Substitutions in a nanobody against a Bacillales adhesin

Target, an adhesin from Bacillales (possibly a single domain of it): MTITDEAREFIEKMMKEAGVSTLRIGYAGAGCCGPSYQLSLEKPQENDAVSLVNEVEVAVDPQVADQVSGLTLGYIQDEQGAGLTMSGGSSCC

Starting nanobody (VHH), numbered sequentially and not by an antibody scheme: QLQLVESGGGLVQAGGSMRLSCAASRNIPRYEIGWHRQAPGKQRELVAKIVDTLIYHADSVKGRFTISRDNTKNTVYLQMNSLKVEDTAVYYCAASRYGRPEVYWGQGTQVTVSS

This is the structural model for those sequences.
């Protein structure tokens, strides 16, 4: 998994507001290409694989590790505002 | 410009479930949407927030409340399970965008949890 510098800055602001220093990628049920994932600001769970990605602590549920390994968490800003984007990985659906 | 309307509140027994809805008057891409609550005599607190696919739940509701959104209906939901008397409050939905000063609030919906 890759996180751009701009995405890191956006996530760090959200972490400061939430009082949490971990980005968790959790299992969100079955999807059309295998397990679905969910991004959340919460502490790691017991079985999570924890690592630093571009200075961000990321906790990944083993059930979704393959789904997210090739993904890039990016940042977009336009006239509608700022937000996170997710790109790369498998395009099964 | 942006109007938010909460619905779904009411009276529920402890241990029960309830779903709140926050309907937006227009498409809300890239808005940070949050549910806040204010119990009598307390300050308003953030309960859950969603930004695109990123979610947050306060520790006091984690595992019991779930925030979600349906972009086709311009609506954000708060599913509340295993309700406790302590969850009694007026629940407000708020919308803002990162880097913009405007914060839009709904009128609030009362949730009362009886023992």
């Amino acid at each position: 998994m890759t996180i751009t510098d701009e995405a890191r800055e956006f996530i760090e602001k959200m972490m400061k507001e939430a009082g949490v220093s971990t980005l968790r990628i959790g299992y969100a049920g079955a999807g059309c290409c295998g397990p679905s994932y969910q991004l959340s600001l919460e502490k790691p769970q017991e079985n999570d694989a924890v690592s630093l990605v571009n200075e961000v602590e990321v906790a990944v549920d083993p059930q979704v590790a393959d789904q997210v390994s090739g993904l890039t968490l990016g940042y977009i800003q336009d006239e509608q505002g700022a937000g996170l984007t997710m790109s790369g990985g498998s395009s099964c659906c | 410009q942006l109007q938010l309307v909460e619905s779904g509140g009411g009276l529920v027994q402890a241990g029960g479930s309830m779903r709140l809805s926050c309907a937006a008057s227009r498409n809300i891409p890239r808005y940070e949407i949050g549910w806040h609550r204010q119990a009598p005599g307390k300050q308003r607190e953030l309960v859950a927030k969603i930004v695109d696919t990123l979610i947050y739940h306060a520790d006091s509701v984690k595992g019991r409340f779930t925030i979600s959104r349906d972009n086709t209906k311009n609506t954000v939901y708060l599913q509340m399970n295993s309700l406790k008397v302590e969850d009694t409050a007026v629940y407000y939905c708020a919308a803002s965008r990162y880097g913009r000063p405007e914060v839009y609030w709904g009128q609030g919906t009362q949730v009362t949890v009886s023992s």

All structures and binding effects described here were computed, and none were measured.

1. The first variant carried R97E in CDR3. In the starting design, which served as the parent, R97 made a hydrogen bond to the backbone of target Q80. The variant was predicted to lose affinity for the target, and the parent was kept. It could not be placed reliably on the target, so no new contacts could be read. Glutamate cannot donate a hydrogen bond to a backbone carbonyl as arginine can, which may account for the loss.

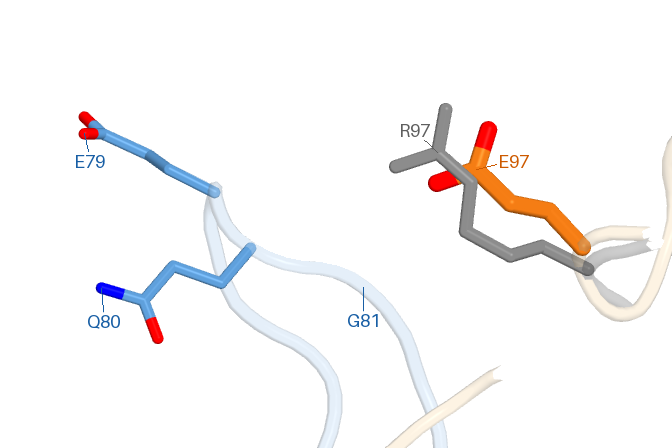
R97E near target E79, Q80 and G81, with the old side chain in gray, the new one in orange and target residues in blue. Dashes in these pictures mark polar contacts in a single prediction; the text follows the consensus of the predictions, so the two can differ.

2. Y56R replaced a CDR2 tyrosine that rested against target A18 and L41. Swapped into the parent, the change severely impaired predicted binding and was dropped. No dependable model of the complex emerged. Alanine and leucine offer a nonpolar surface, which probably suited an aromatic ring much better than a flexible, charged side chain.

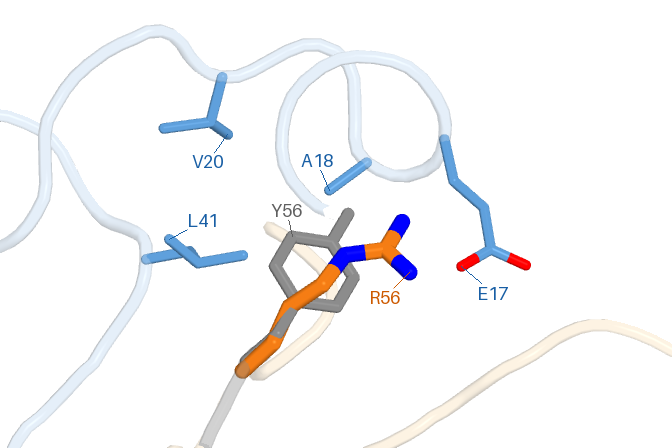
Y56R with target E17, A18, V20 and L41.

3. R30F altered CDR1, where R30 formed a salt bridge with target D78, hydrogen-bonded to Q80 and lay against I76, G81 and A82. Against the target, R30F made for a much worse predicted binder, so the parent stood. The variant's binding geometry was uncertain. Phenylalanine could in principle cover the nonpolar residues, but it can supply neither the salt bridge nor the hydrogen bond, and their loss was the likely cost.

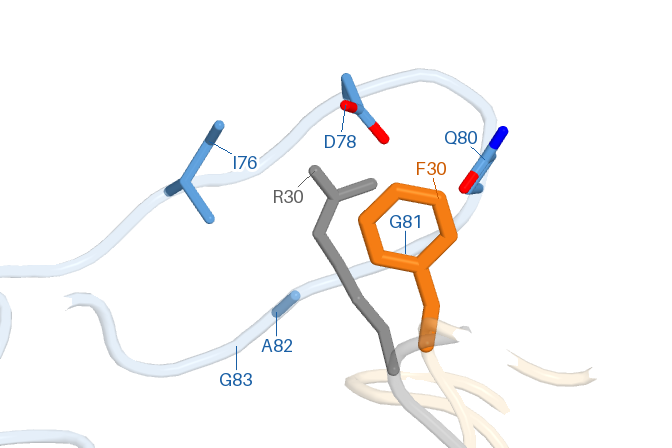
R30F laid onto the parent's pose, with target I76, D78, Q80, G81, A82 and G83.

4. R30K put lysine in place of the same arginine, the partner of target D78 and Q80. The variant was expected to lose a great deal of affinity and was set aside. Again the complex could not be modelled with confidence. Positive charge alone was apparently insufficient, suggesting that this target loop needed the reach of arginine or its flat, hydrogen-bonding guanidinium group.

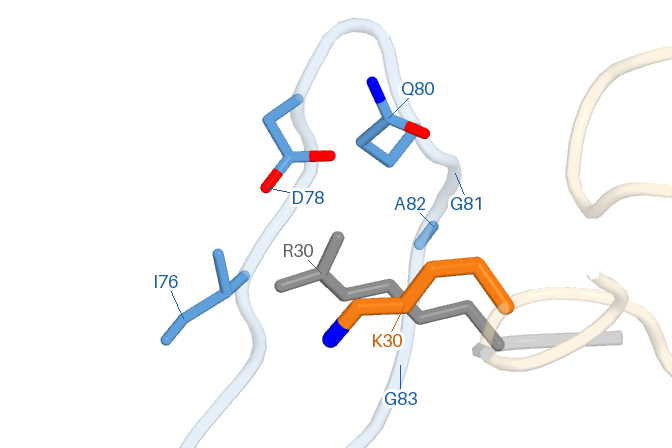
R30K with target I76, D78, Q80, G81, A82 and G83.

5. G99K added a side chain at a CDR3 glycine that had no consistent contact with the target. The change boosted predicted binding, and the variant became the parent. K99 made no lasting contact either, but elsewhere binder E32 gained a salt bridge with target K13, and binder Y98 came to rest against target Y75. The effect may have been indirect, with the replacement of a flexible glycine shifting or steadying CDR3 around Y98.

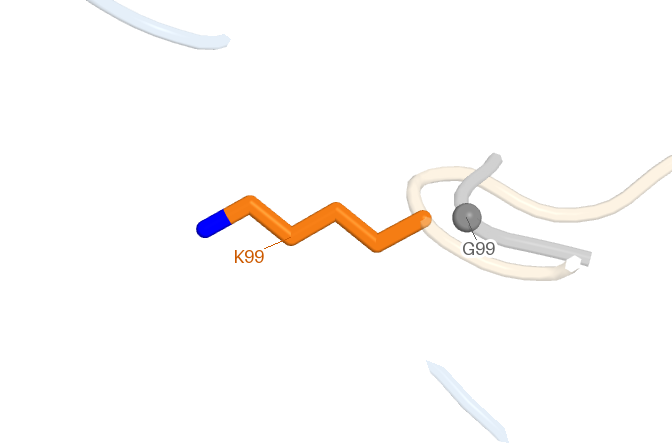
G99K, with no target residue close enough to be drawn.

6. I55T was made in the G99K parent. In CDR2, I55 leaned on target Q38 and S40, while its backbone hydrogen-bonded to the backbones of L39 and L41 in the same target strand. The substitution made for a worse binder in the prediction and was not kept. T55 preserved the backbone pairing but lost the side-chain packing. Both residues are β-branched and suit a strand, so the larger nonpolar surface of isoleucine was probably what mattered.

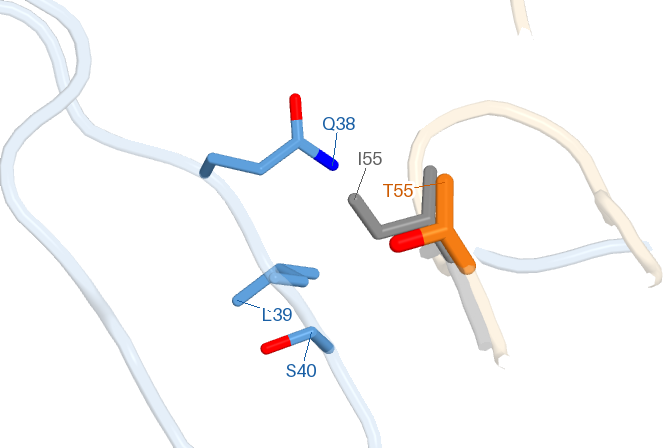
I55T with target Q38, L39 and S40.

7. L54Y changed a CDR2 leucine that sat among target M14, L39, S40, L41 and L84. The variant was predicted to lose affinity sharply, and the parent was retained. No trustworthy bound arrangement was found. The site is largely aliphatic, and a rigid ring with a polar hydroxyl was probably too bulky or the wrong shape for it.

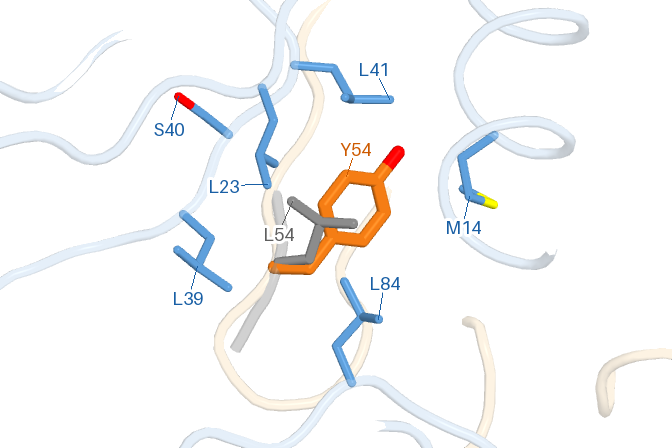
L54Y with target M14, L23, L39, S40, L41 and L84.

8. Y56W exchanged the tyrosine lying on target A18 and L41 for tryptophan. Swapped into the parent, it left computed binding about the same and was not adopted. W56 touched the same residues, consistent with a patch that accepts either aromatic ring, though not arginine. The salt bridge between binder E32 and target K13 disappeared at no evident cost, which argued against it as the main source of the G99K gain.

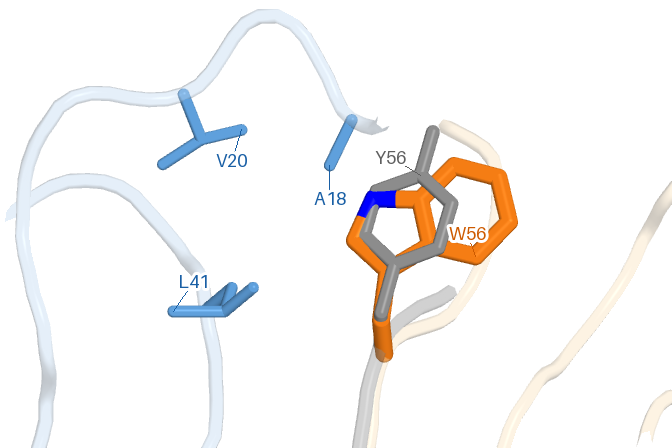
Y56W with target A18, V20 and L41.

9. D52S replaced a CDR2 aspartate that hydrogen-bonded to the backbone of target L84. It made for an essentially unchanged binder in the prediction, and the parent stayed. S52 kept that bond, and binder T53 picked up contact with target M86. A small polar side chain seemed to be enough here, with or without a negative charge.

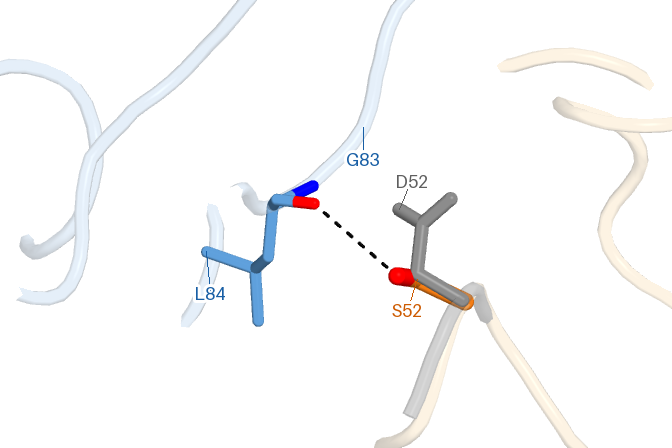
D52S with target G83 and L84.

10. T53Q lengthened a CDR2 residue whose contact with the target was a backbone hydrogen bond to Q38. The variant was predicted to keep roughly the affinity of the parent, which remained in place. Q53 held the backbone bond and also reached target M86, although the added contact brought no clear benefit.

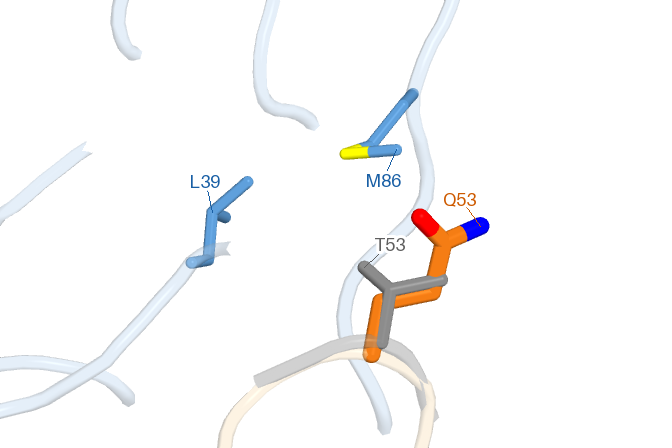
T53Q with target L39 and M86.

11. T53H put an imidazole ring at the same position, where the threonine backbone bonded to target Q38. The change did not appreciably alter modelled binding and was not carried forward. Like glutamine, H53 retained the bond and lay against target M86. Such different side chains behaving alike suggested a tolerant position.

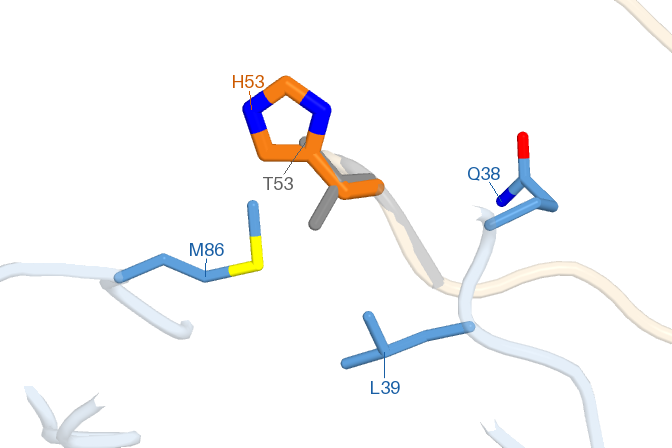
T53H with target Q38, L39 and M86.

12. T53S removed the methyl group from that threonine, the backbone partner of target Q38. The result was a binder predicted to be on a par with the parent, so T53 stayed. S53 made the backbone bond without reaching target M86. Across the substitutions at this position, the main chain appeared to do the work, and touching M86 seemed optional.

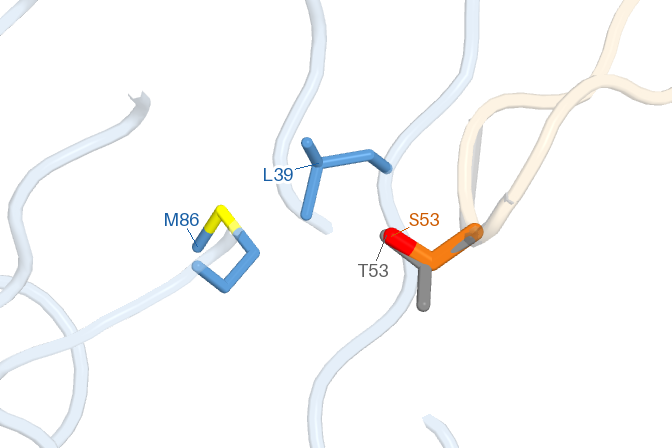
T53S with target L39 and M86.

13. L54I moved the branch point of the side chain surrounded by target M14, L39, S40, L41 and L84. The variant was predicted to gain affinity and became the parent, now carrying L54I and G99K. I54 traded contact with target S40 for L23 and kept the rest. Binder T53 also met target M86, while binder K49 no longer touched M14. Exchanging a polar neighbor for a nonpolar one suggested that isoleucine fitted this hydrophobic pocket more closely, without the bulk of tyrosine.

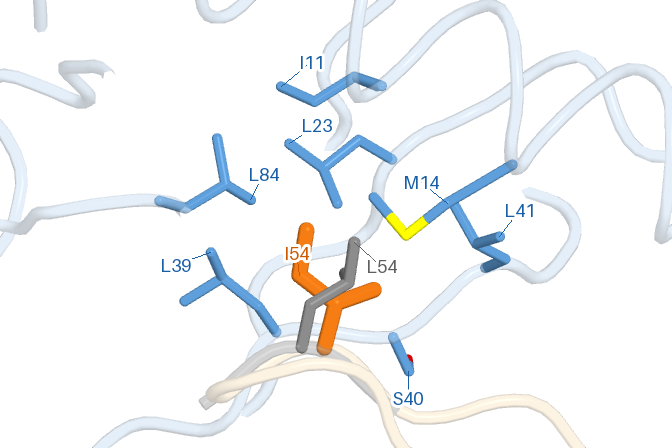
L54I with target I11, M14, L23, L39, S40, L41 and L84.

14. R30F was made again, this time in the new parent, where R30 formed a salt bridge with target D78 and lay along Q80, G81 and A82. The change greatly impaired predicted binding and was discarded. F30 settled against target I76, G81 and A82, but the salt bridge was gone, and binder P29 lost its contact with Q80. Nonpolar packing apparently could not replace the hold of arginine on this loop.

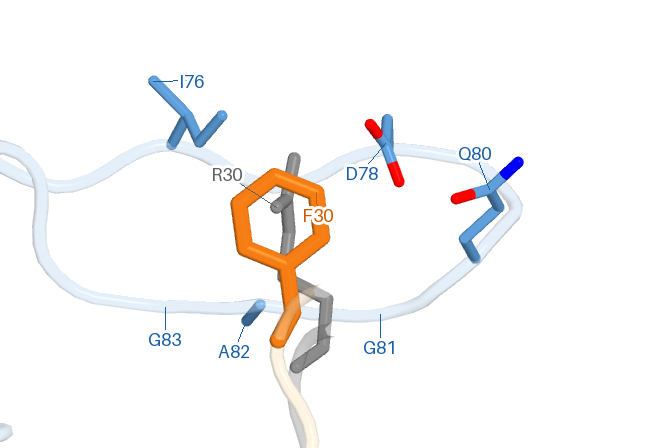
R30F with target I76, D78, Q80, G81, A82 and G83.

15. D52R reversed the charge of the aspartate that, in this parent, touched target L84 and hydrogen-bonded to its backbone. It made for a far worse predicted binder, and the parent was kept. R52 gave up L84, instead forming a salt bridge with target D78, bonding to the G81 backbone and touching G83. Binder R30 lost D78 and A82 and turned to target E79, contacting it and bonding to its backbone. The new arginine probably displaced R30 from its partner, which the short aspartate and serine would not do.

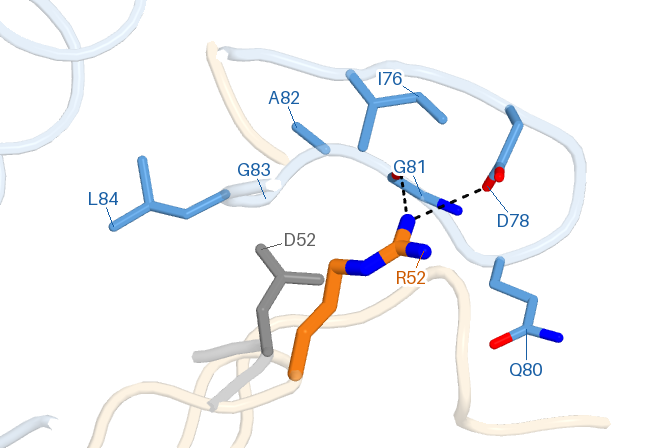
D52R with target I76, D78, Q80, G81, A82, G83 and L84.

16. R30E placed glutamate where arginine had paired with target D78 and rested on Q80, G81 and A82. The variant was predicted to lose affinity and was not retained. E30 touched only A82. Binder P29 and T53 lost contact with target Q80 and M86, respectively, while binder I54 gained target S40. Loss of the salt bridge and loop packing was the likely cause, though the contacts did not explain why charge reversal cost less than phenylalanine had.

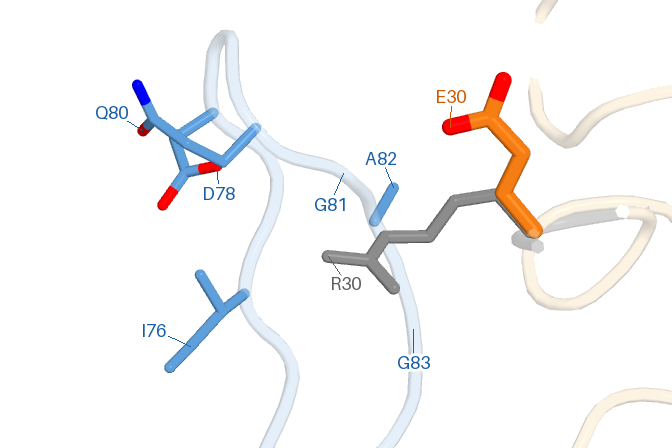
R30E with target I76, D78, Q80, G81, A82 and G83.

17. V51W enlarged a CDR2 valine that contacted F10 and M14 on the target helix. Swapped into the parent, the change strongly boosted predicted binding, and it was carried forward with L54I and G99K. W51 kept the helix contacts and extended to L41 on the target strand. Binder K49 gained packing against target E17, while the salt bridge from binder E32 to target K13 was lost. The broad indole probably filled nonpolar space between helix and strand that valine had left open.

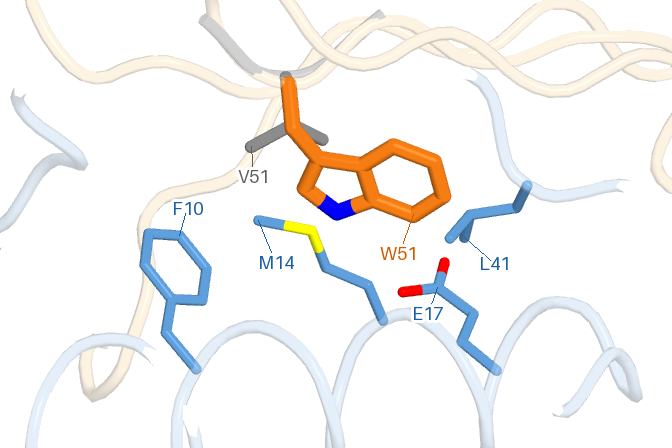
V51W with target F10, M14, E17 and L41.

18. I54L restored leucine in the parent containing W51, where I54 contacted target M14, L23, L39, L41 and L84. It made for a much worse binder in the prediction, so isoleucine stayed. L54 regained target S40 but lost L23 and L84. Binder K49 lost its packing on target E17 and binder R97 its bond to the Q80 backbone, although binder Y98 gained target M14. Together with variant 13, this suggested that the pocket was sensitive to side-chain shape even at equal size.

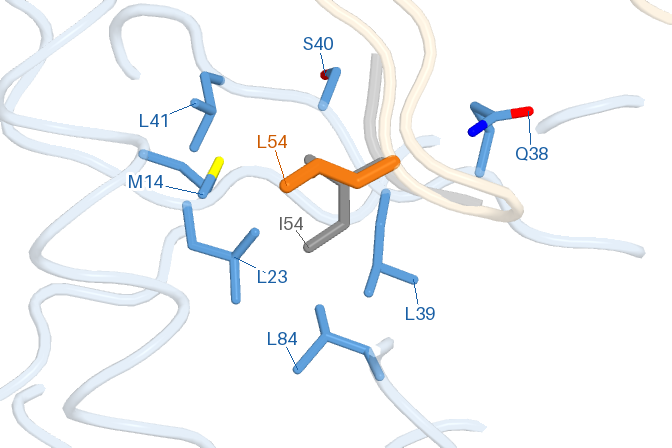
I54L with target M14, L23, Q38, L39, S40, L41 and L84.

19. R30Q substituted a neutral amide for the arginine that bridged to target D78 and lay against Q80, G81 and A82. The variant was predicted to suffer a large loss of affinity, and the parent stood. Q30 touched only G81, and binder P29 and R97 both let go of target Q80. Binder W51 gained packing and a hydrogen bond with target E17, which did not compensate. Arginine seemed to secure the target loop for neighboring binder residues as well as for itself.

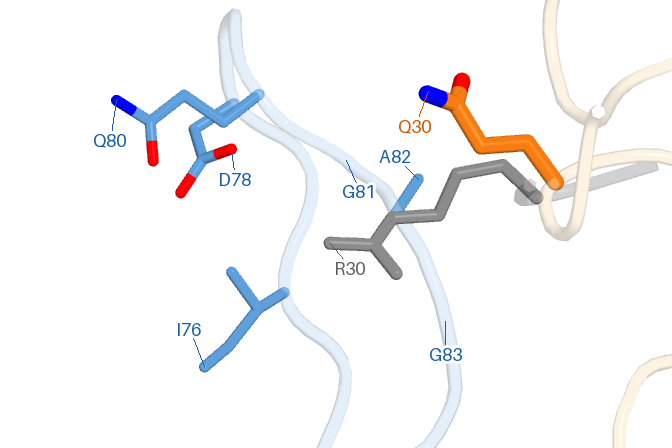
R30Q with target I76, D78, Q80, G81, A82 and G83.

The best design overall was variant 17, carrying V51W, L54I and G99K. It was predicted to bind far better than the starting design, and its interface was modelled with confidence.

Final sequence: QLQLVESGGGLVQAGGSMRLSCAASRNIPRYEIGWHRQAPGKQRELVAKIWDTIIYHADSVKGRFTISRDNTKNTVYLQMNSLKVEDTAVYYCAASRYKRPEVYWGQGTQVTVSS

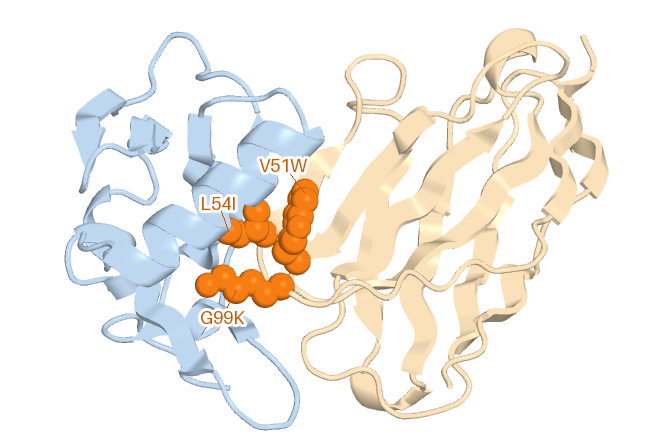
The whole final complex, with the target in pale blue, the binder in pale orange and the side chains changed by V51W, L54I and G99K as orange spheres.

For this target, the predictions favored a CDR2 that filled the hydrophobic surface between helix and strands. That meant tryptophan at binder position 51, spanning target F10, M14 and L41, and isoleucine at 54, reaching target L23 and L84. Binder I55 combined backbone pairing to the target strand with side-chain packing, and position 56 did about equally well with tyrosine or tryptophan over target A18 and L41.

At the target loop from D78 to G81, the predictions favored arginine at binder position 30 over every replacement tried, and arginine over glutamate at 97. Lysine was preferred to glycine at binder position 99, perhaps through its effect on Y98, which lay against target F10, K13, Y75 and A82. Binder Y98 and K49, the salt-bridge partner of target E17, were never varied, so their requirements remained untested. Binder position 53 tolerated every side chain tried, and 52 accepted aspartate or serine.

The predictions disfavored replacing binder R30, even with lysine, and placing an arginine at 52 that could compete with it for target D78. They also weighed against tyrosine or leucine at 54, threonine at 55 and arginine at 56.